# Shaping a minibinder against the transporter PnuC

The target is the nicotinamide riboside transporter PnuC from Hydrocarboniphaga daqingensis: MHVLESKSLHWQQNRAIALEWSGAILGMSGSLIMSVNQPWSKWAWAIWLVSNLLLLFYALMRRSYGLITMQVFFTGTSMLGFYRWIIA

The starting binder has 91 residues: NEKEELEKELKRLKKEKKELKKQIASLQLKNDALVLKYAAAKEDDDDDDEDDEILREMVDIESKLAKLILKLPDVPKKEAKVKAKIKKADN

The site is mostly helical and rich in aromatic and other nonpolar side chains, with polar groups scattered among them. Binder helix 1 runs from target Trp85 past Trp48 and Met28 to Tyr58, while helix 2 covers target Met70, Phe74 and Thr77.

All structures and outcomes here are computed predictions, not experimental findings. Each step makes substitutions in the running best, and only improvements carry forward. Residues belong to the binder unless marked as the target's.

## 1. Tyr38→Leu and Leu55→Asp

Tyr38 hydrogen-bonds to target Ser64 and touches target Leu67; Leu55, in helix 2, rests on target Gly66. How does binding shift, if at all?

Result: Predicted binding shifts downward. No reliable pose emerges, but placing a charge against the target's helix may be costly.

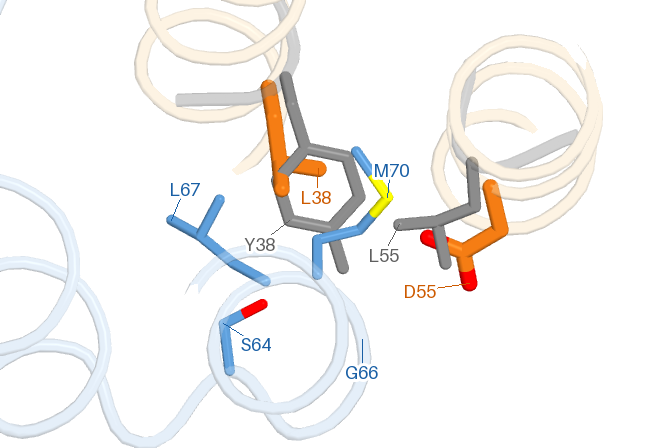
Tyr38→Leu and Leu55→Asp (old side chains gray, new orange) with target Ser64, Gly66 and Leu67 (blue). Only one of the repeated predictions is pictured each time, with dashes for its possible hydrogen bonds; the text counts only contacts that most of the models share.

## 2. Tyr38→Leu and Leu72→Ser

Tyr38 meets target Ser64 and Leu67, and loop residue Leu72 meets target Trp85. Does this pair undermine the running best?

Result: No, it is predicted to keep pace. Leu38 retains target Leu67, while Lys17 largely takes over the loop's contact. The tyrosine's hydrogen bond seems dispensable, pointing to Asp55 as step 1's problem.

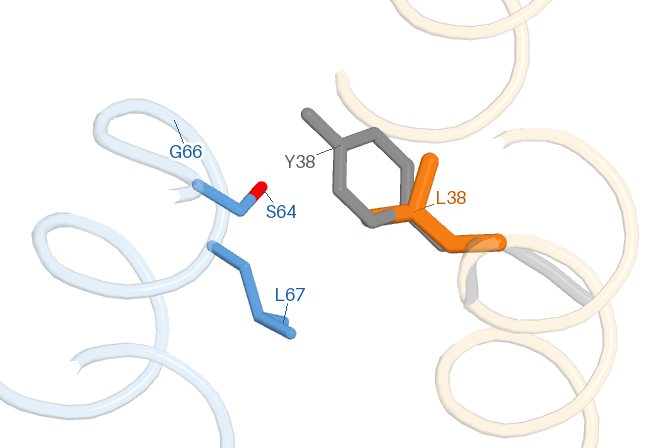
Tyr38→Leu with target Ser64, Gly66 and Leu67.

## 3. Asn31→Lys and Lys42→Leu

In helix 1, Asn31 touches target Phe74 and Lys42 grazes target Ser64. True or false: these substitutions cost some binding.

Result: False; the design gains predicted binding, and both carry forward. Lys31 keeps its contact and hydrogen-bonds to target Asn52, probably through its longer reach. Leu42 settles against target Arg62 and Ser64. Either could explain the gain.

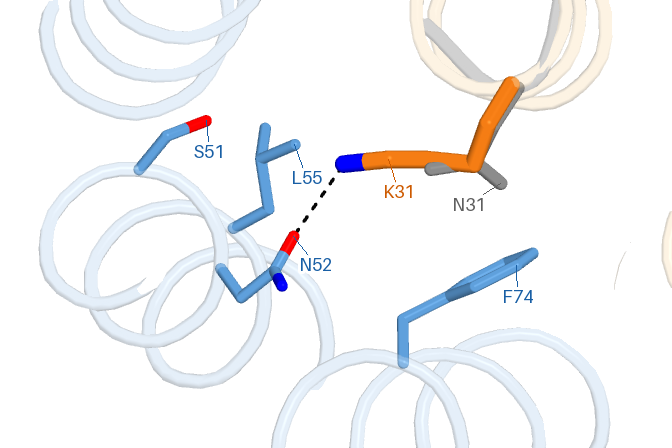
Asn31→Lys with target Asn52 and Phe74.

## 4. Lys17→Tyr and Lys31→Phe

Lys17 has no lasting contact, whereas Lys31 spans target Asn52 and Phe74. Do aromatic replacements sacrifice binding strength?

Result: Yes, predicted strength falls sharply, and the model finds no convincing pose. Phenylalanine cannot supply lysine's hydrogen bond and may crowd the site, though Tyr17 could contribute.

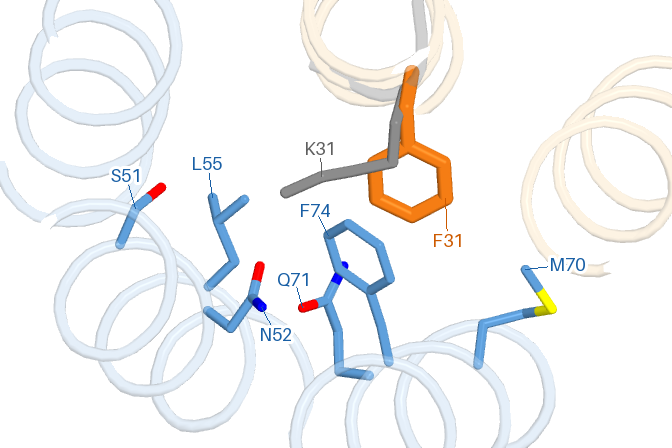
Lys31→Phe with target Asn52, Gln71 and Phe74.

## 5. Lys31→Ile and Pro76→His

Lys31 bonds to target Asn52; Pro76, in helix 3, touches target Trp85. How is the bound state affected?

Result: The modelled bound state is destabilised. Ile31 keeps target Phe74 but lacks the hydrogen bond, and His76 makes no stable contact. Either loss may matter.

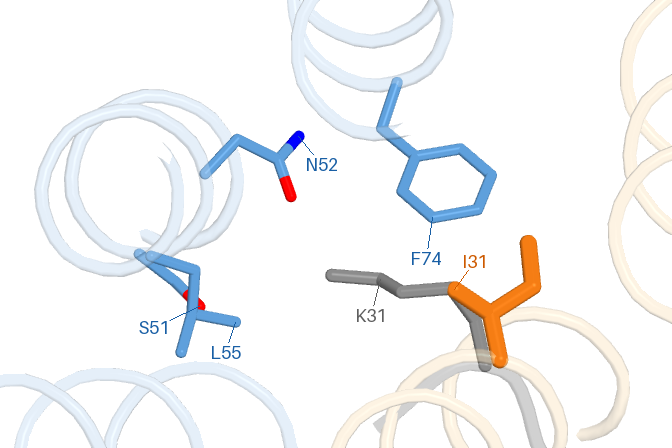
Lys31→Ile with target Asn52 and Phe74.

## 6. Lys21→Asp and Leu72→Tyr

Lys21 touches target Met34 and bonds to target Asn37; both it and Leu72 meet target Trp85. Which way, if any, does binding shift?

Result: Predicted binding shifts upward, and both are kept. Asp21 retains only target Met34. Tyr72 merely brushes target Trp85, but Ile24 and Ile69 now reach that ring, suggesting better nonpolar packing.

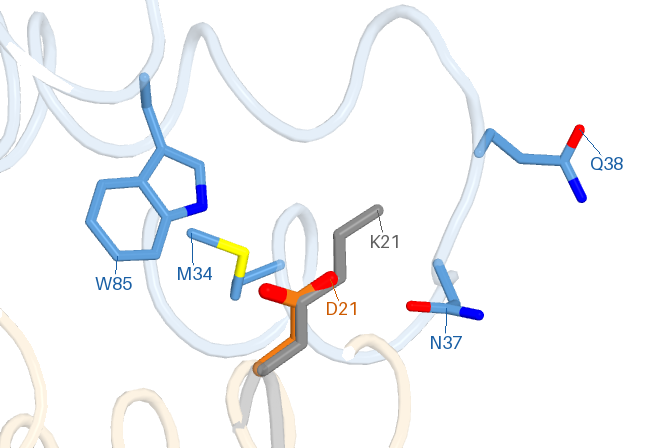
Lys21→Asp with target Met34, Asn37 and Trp85.

## 7. Gln28→Leu and Leu36→Met

Along helix 1, Gln28 lies against target Trp48, and Leu36 against target Glu20, Trp21 and Ala24. Do these substitutions undermine the running best?

Result: Yes, predicted binding weakens. Both keep their partners, although Ala25 loses target Met34. The contacts do not clearly explain the decline.

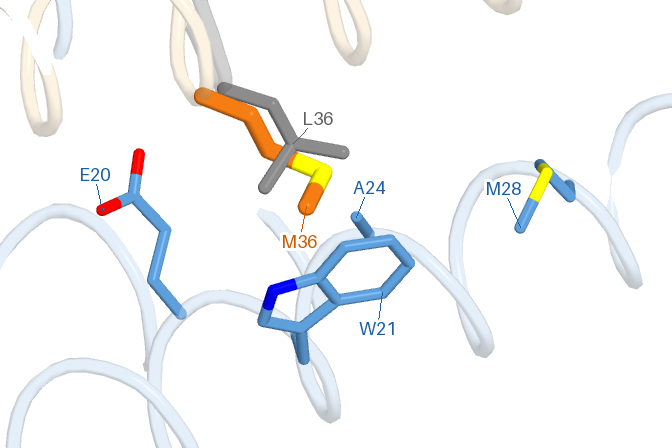
Leu36→Met with target Glu20, Trp21 and Ala24.

## 8. Leu20→Ile and Ala39→Val

Leu20 touches target Trp85, and Ala39 target Tyr58. True or false: this pair costs binding.

Result: False; predicted binding is retained. Val39 adds target Glu20 while Ile20 nearly loses its contact, so the effects may cancel.

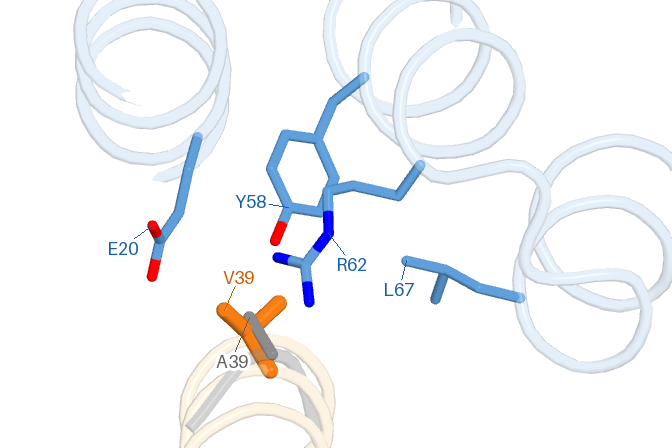
Ala39→Val with target Glu20 and Tyr58.

## 9. Lys18→Glu and Asp21→Tyr

Lys18 rests on target Asn37, and Asp21 on target Met34. Does replacing them sacrifice strength?

Result: Yes, computed strength drops. Glu18 hardly reaches its partner, while Tyr21 spreads across target Met34, Asn37, Ser41 and Trp85. The larger ring may suit this spot poorly despite its extra contacts, or Lys18 may be missed.

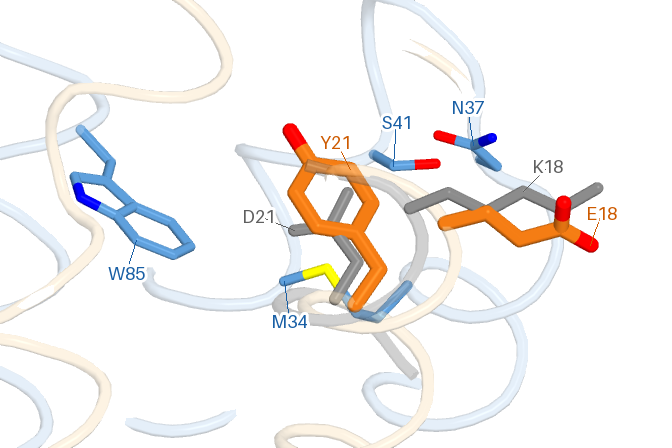
Asp21→Tyr and Lys18→Glu with target Met34, Asn37, Ser41 and Trp85.

## 10. Glu43→Leu and Lys77→Leu

Glu43 forms a salt bridge with target Arg62; Lys77, in helix 3, has no regular partner. What happens to the bound state?

Result: Its predicted stability is essentially unaltered. Neither leucine makes a firm contact, so the lost salt bridge probably contributes little.

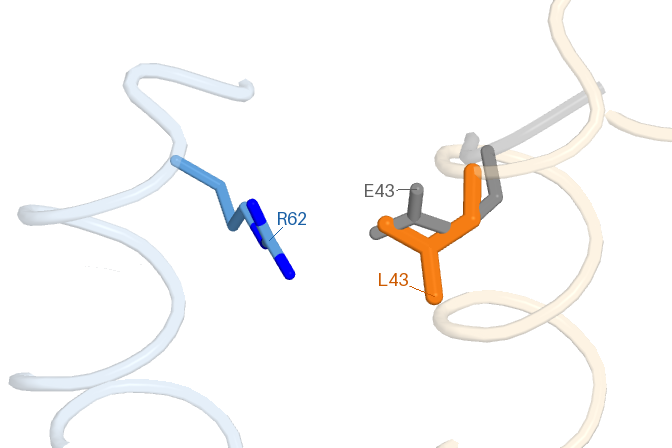
Glu43→Leu with target Arg62.

## 11. Lys22→Asn and Leu29→Trp

In helix 1, Lys22 lacks a steady partner, and Leu29 touches target Met28 and Ser31. Does binding shift?

Result: It shifts upward in the prediction, and both carry forward. Asn22 hydrogen-bonds to target Asn37. Trp29 keeps leucine's contacts, reaches target Leu32 and gains a backbone hydrogen bond with target Ser31. Broader nonpolar coverage and the new bonds may each help.

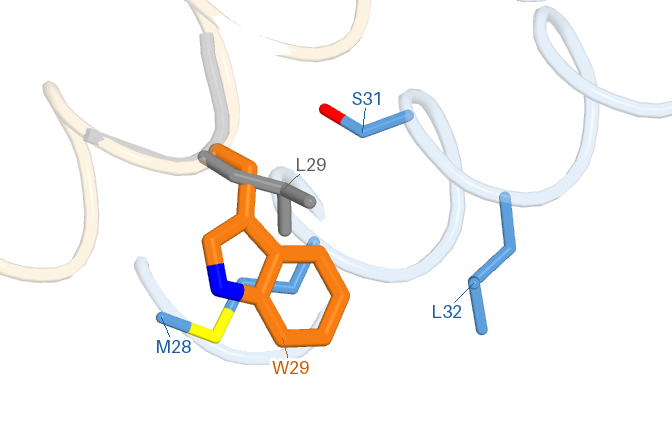
Leu29→Trp with target Met28, Ser31 and Leu32.

## 12. Asp32→Gln and Leu36→Glu

Asp32 bonds to the backbone of target Met28; Leu36 touches target Glu20, Trp21 and Ala24. Does this pair undermine the running best?

Result: No, modelled binding keeps pace. Gln32 loses the bond, and Glu36 leaves target Trp21 and sits near the like charge of target Glu20. The contacts leave this tolerance unexplained.

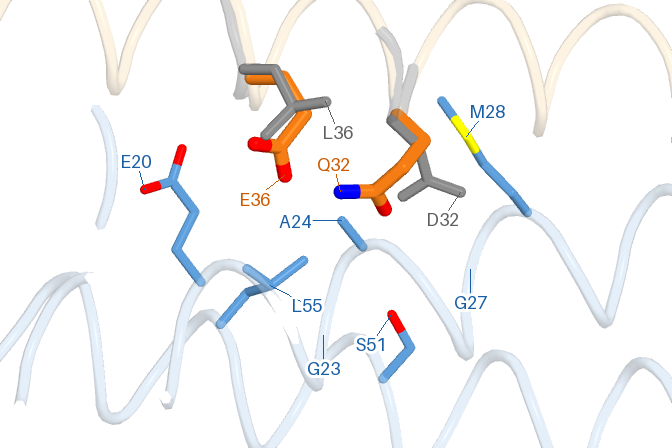
Asp32→Gln and Leu36→Glu with target Glu20, Ala24 and Met28.

## 13. Gln28→Glu and Leu55→Glu

Gln28 meets target Trp48, and Leu55 target Gly66. True or false: acids here cost binding.

Result: True, predicted binding declines. Glu28 keeps its contact, but Glu55 scarcely reaches the target. As in step 1, negative charge against an uncharged surface is a plausible cause.

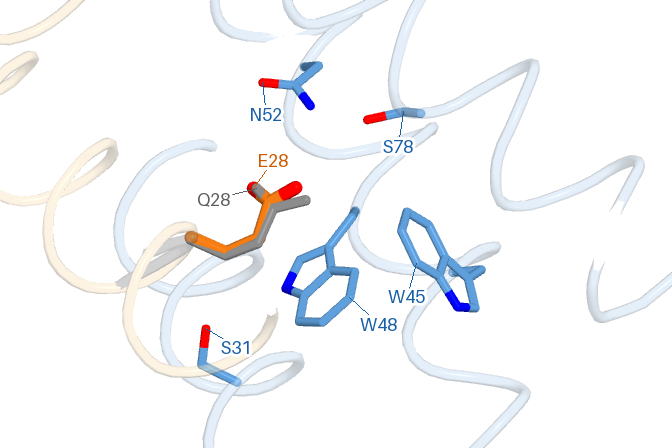
Gln28→Glu with target Trp45, Trp48 and Asn52.

## 14. Gln28→Arg and Lys31→Ile

Gln28 touches target Trp48, while Lys31 bonds to target Asn52. Is strength sacrificed?

Result: No, predicted strength is preserved. Ile31 stays on target Phe74, and Arg28 takes over the bond to target Asn52. Comparison with step 5 suggests that either position can supply the donor.

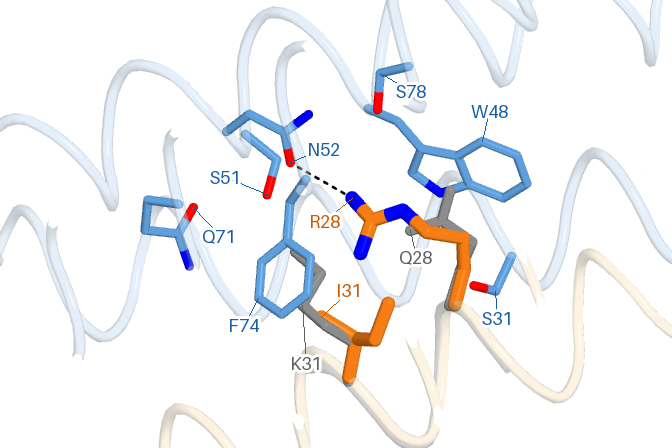
Gln28→Arg and Lys31→Ile with target Trp48, Asn52 and Phe74.

## 15. Asp32→Thr and Ala33→Leu

Asp32 covers target Ala24, Gly27 and Met28; Ala33 skims the last of these. How does the bound state respond?

Result: Its computed stability is about the same. Thr32 loses target Gly27 and the backbone hydrogen bond, while Leu33 leans on target Met28, perhaps compensating.

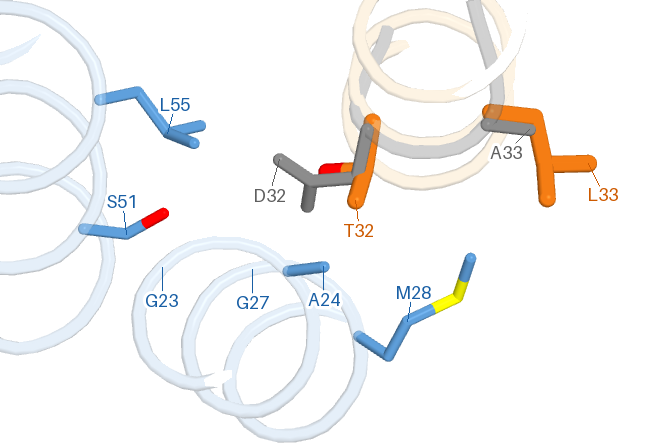
Asp32→Thr and Ala33→Leu with target Ala24, Gly27 and Met28.

## 16. Ala39→Leu and Glu62→Asp

Ala39 touches target Glu20 and Tyr58. Glu62, in helix 2, lies along target Phe73 and Phe74 and bonds to target Thr77. How does binding shift, if at all?

Result: Predicted binding shifts downward. Leu39 trades target Tyr58 for target Trp21, and Asp62 keeps its bond but loses target Phe73. Lys31 and Val35 also lose contacts, suggesting that helix 1 is displaced.

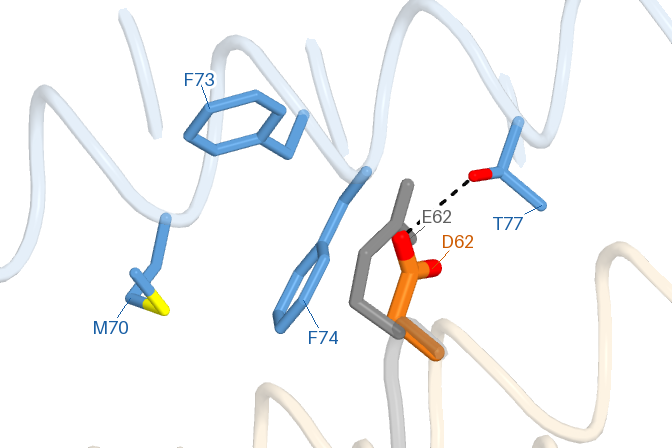
Glu62→Asp with target Phe73, Phe74 and Thr77.

## 17. Asp32→His and Tyr38→Phe

Asp32 bonds to target Met28's backbone, and Tyr38 touches target Leu67. Do these substitutions undermine the running best?

Result: No, the variant is expected to keep pace. Phe38 retains its contact. His32 bonds to target Ser51 instead, possibly offsetting the loss of Lys31's bond to neighbouring target Asn52.

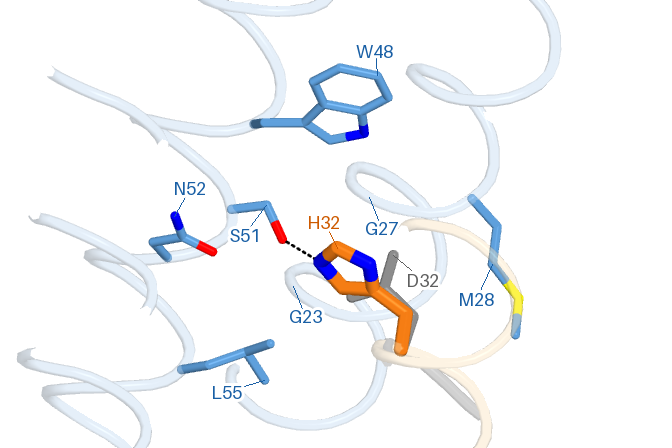
Asp32→His with target Met28, Ser51 and Asn52.

## 18. Ile24→Leu and Glu43→Lys

Ile24 nestles among target Trp45, Trp48 and Trp85; Glu43 now only grazes target Arg62. True or false: this pair costs binding.

Result: False; predicted binding holds. The similarly sized Leu24 meets the same rings, and Lys43 is probably too peripheral for its reversed charge to matter.

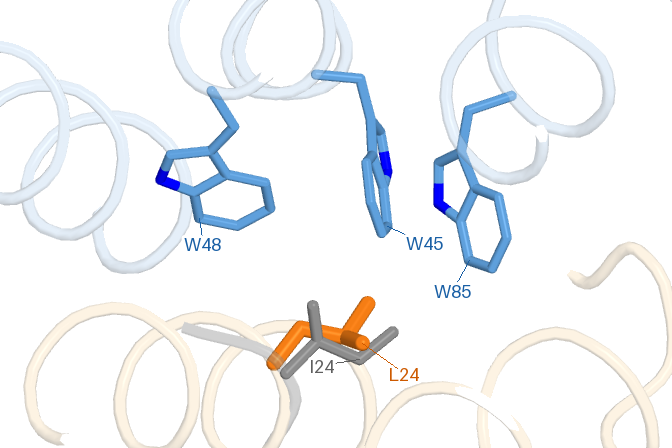
Ile24→Leu with target Trp45, Trp48 and Trp85.

## What this target wants

The best design, from step 11, is predicted to bind far better than the start. It carries Lys21→Asp, Lys22→Asn, Leu29→Trp, Asn31→Lys, Lys42→Leu and Leu72→Tyr: NEKEELEKELKRLKKEKKELDNQIASLQWKKDALVLKYAAALEDDDDDDEDDEILREMVDIESKLAKLILKYPDVPKKEAKVKAKIKKADN

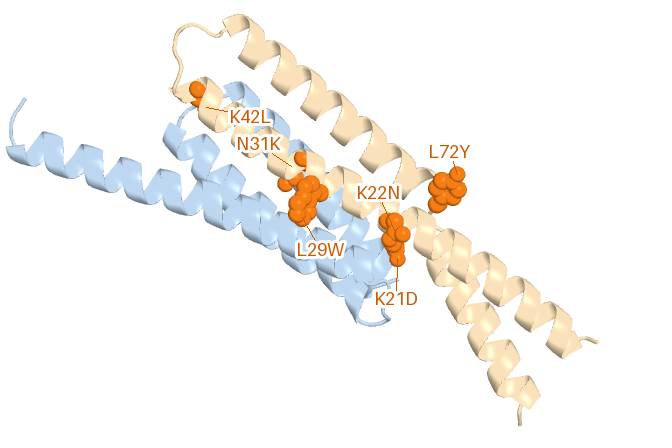
The final complex, with the target pale blue, the binder pale orange and substituted side chains as orange spheres.

The predictions favor broad nonpolar packing: Ile24 and Ile69 against the target's tryptophans, Trp29 across target Met28 and Leu32, Leu42 beside target Arg62, and Met58 against target Met70 and Phe74. They also favor polar side chains that reach the target's polar groups: Asn22 to target Asn37, Lys31 to target Asn52, and Glu62 to target Thr77. Because substitutions come in pairs, individual credit remains an inference.

Positions 32, 38 and 43 appear tolerant. The predictions argue against acids at 55, aromatic bulk at 21 or 31, and a nonpolar residue at 31 without a nearby replacement donor. They also favor keeping 39 small and 62 long enough to lie along the target's phenylalanines.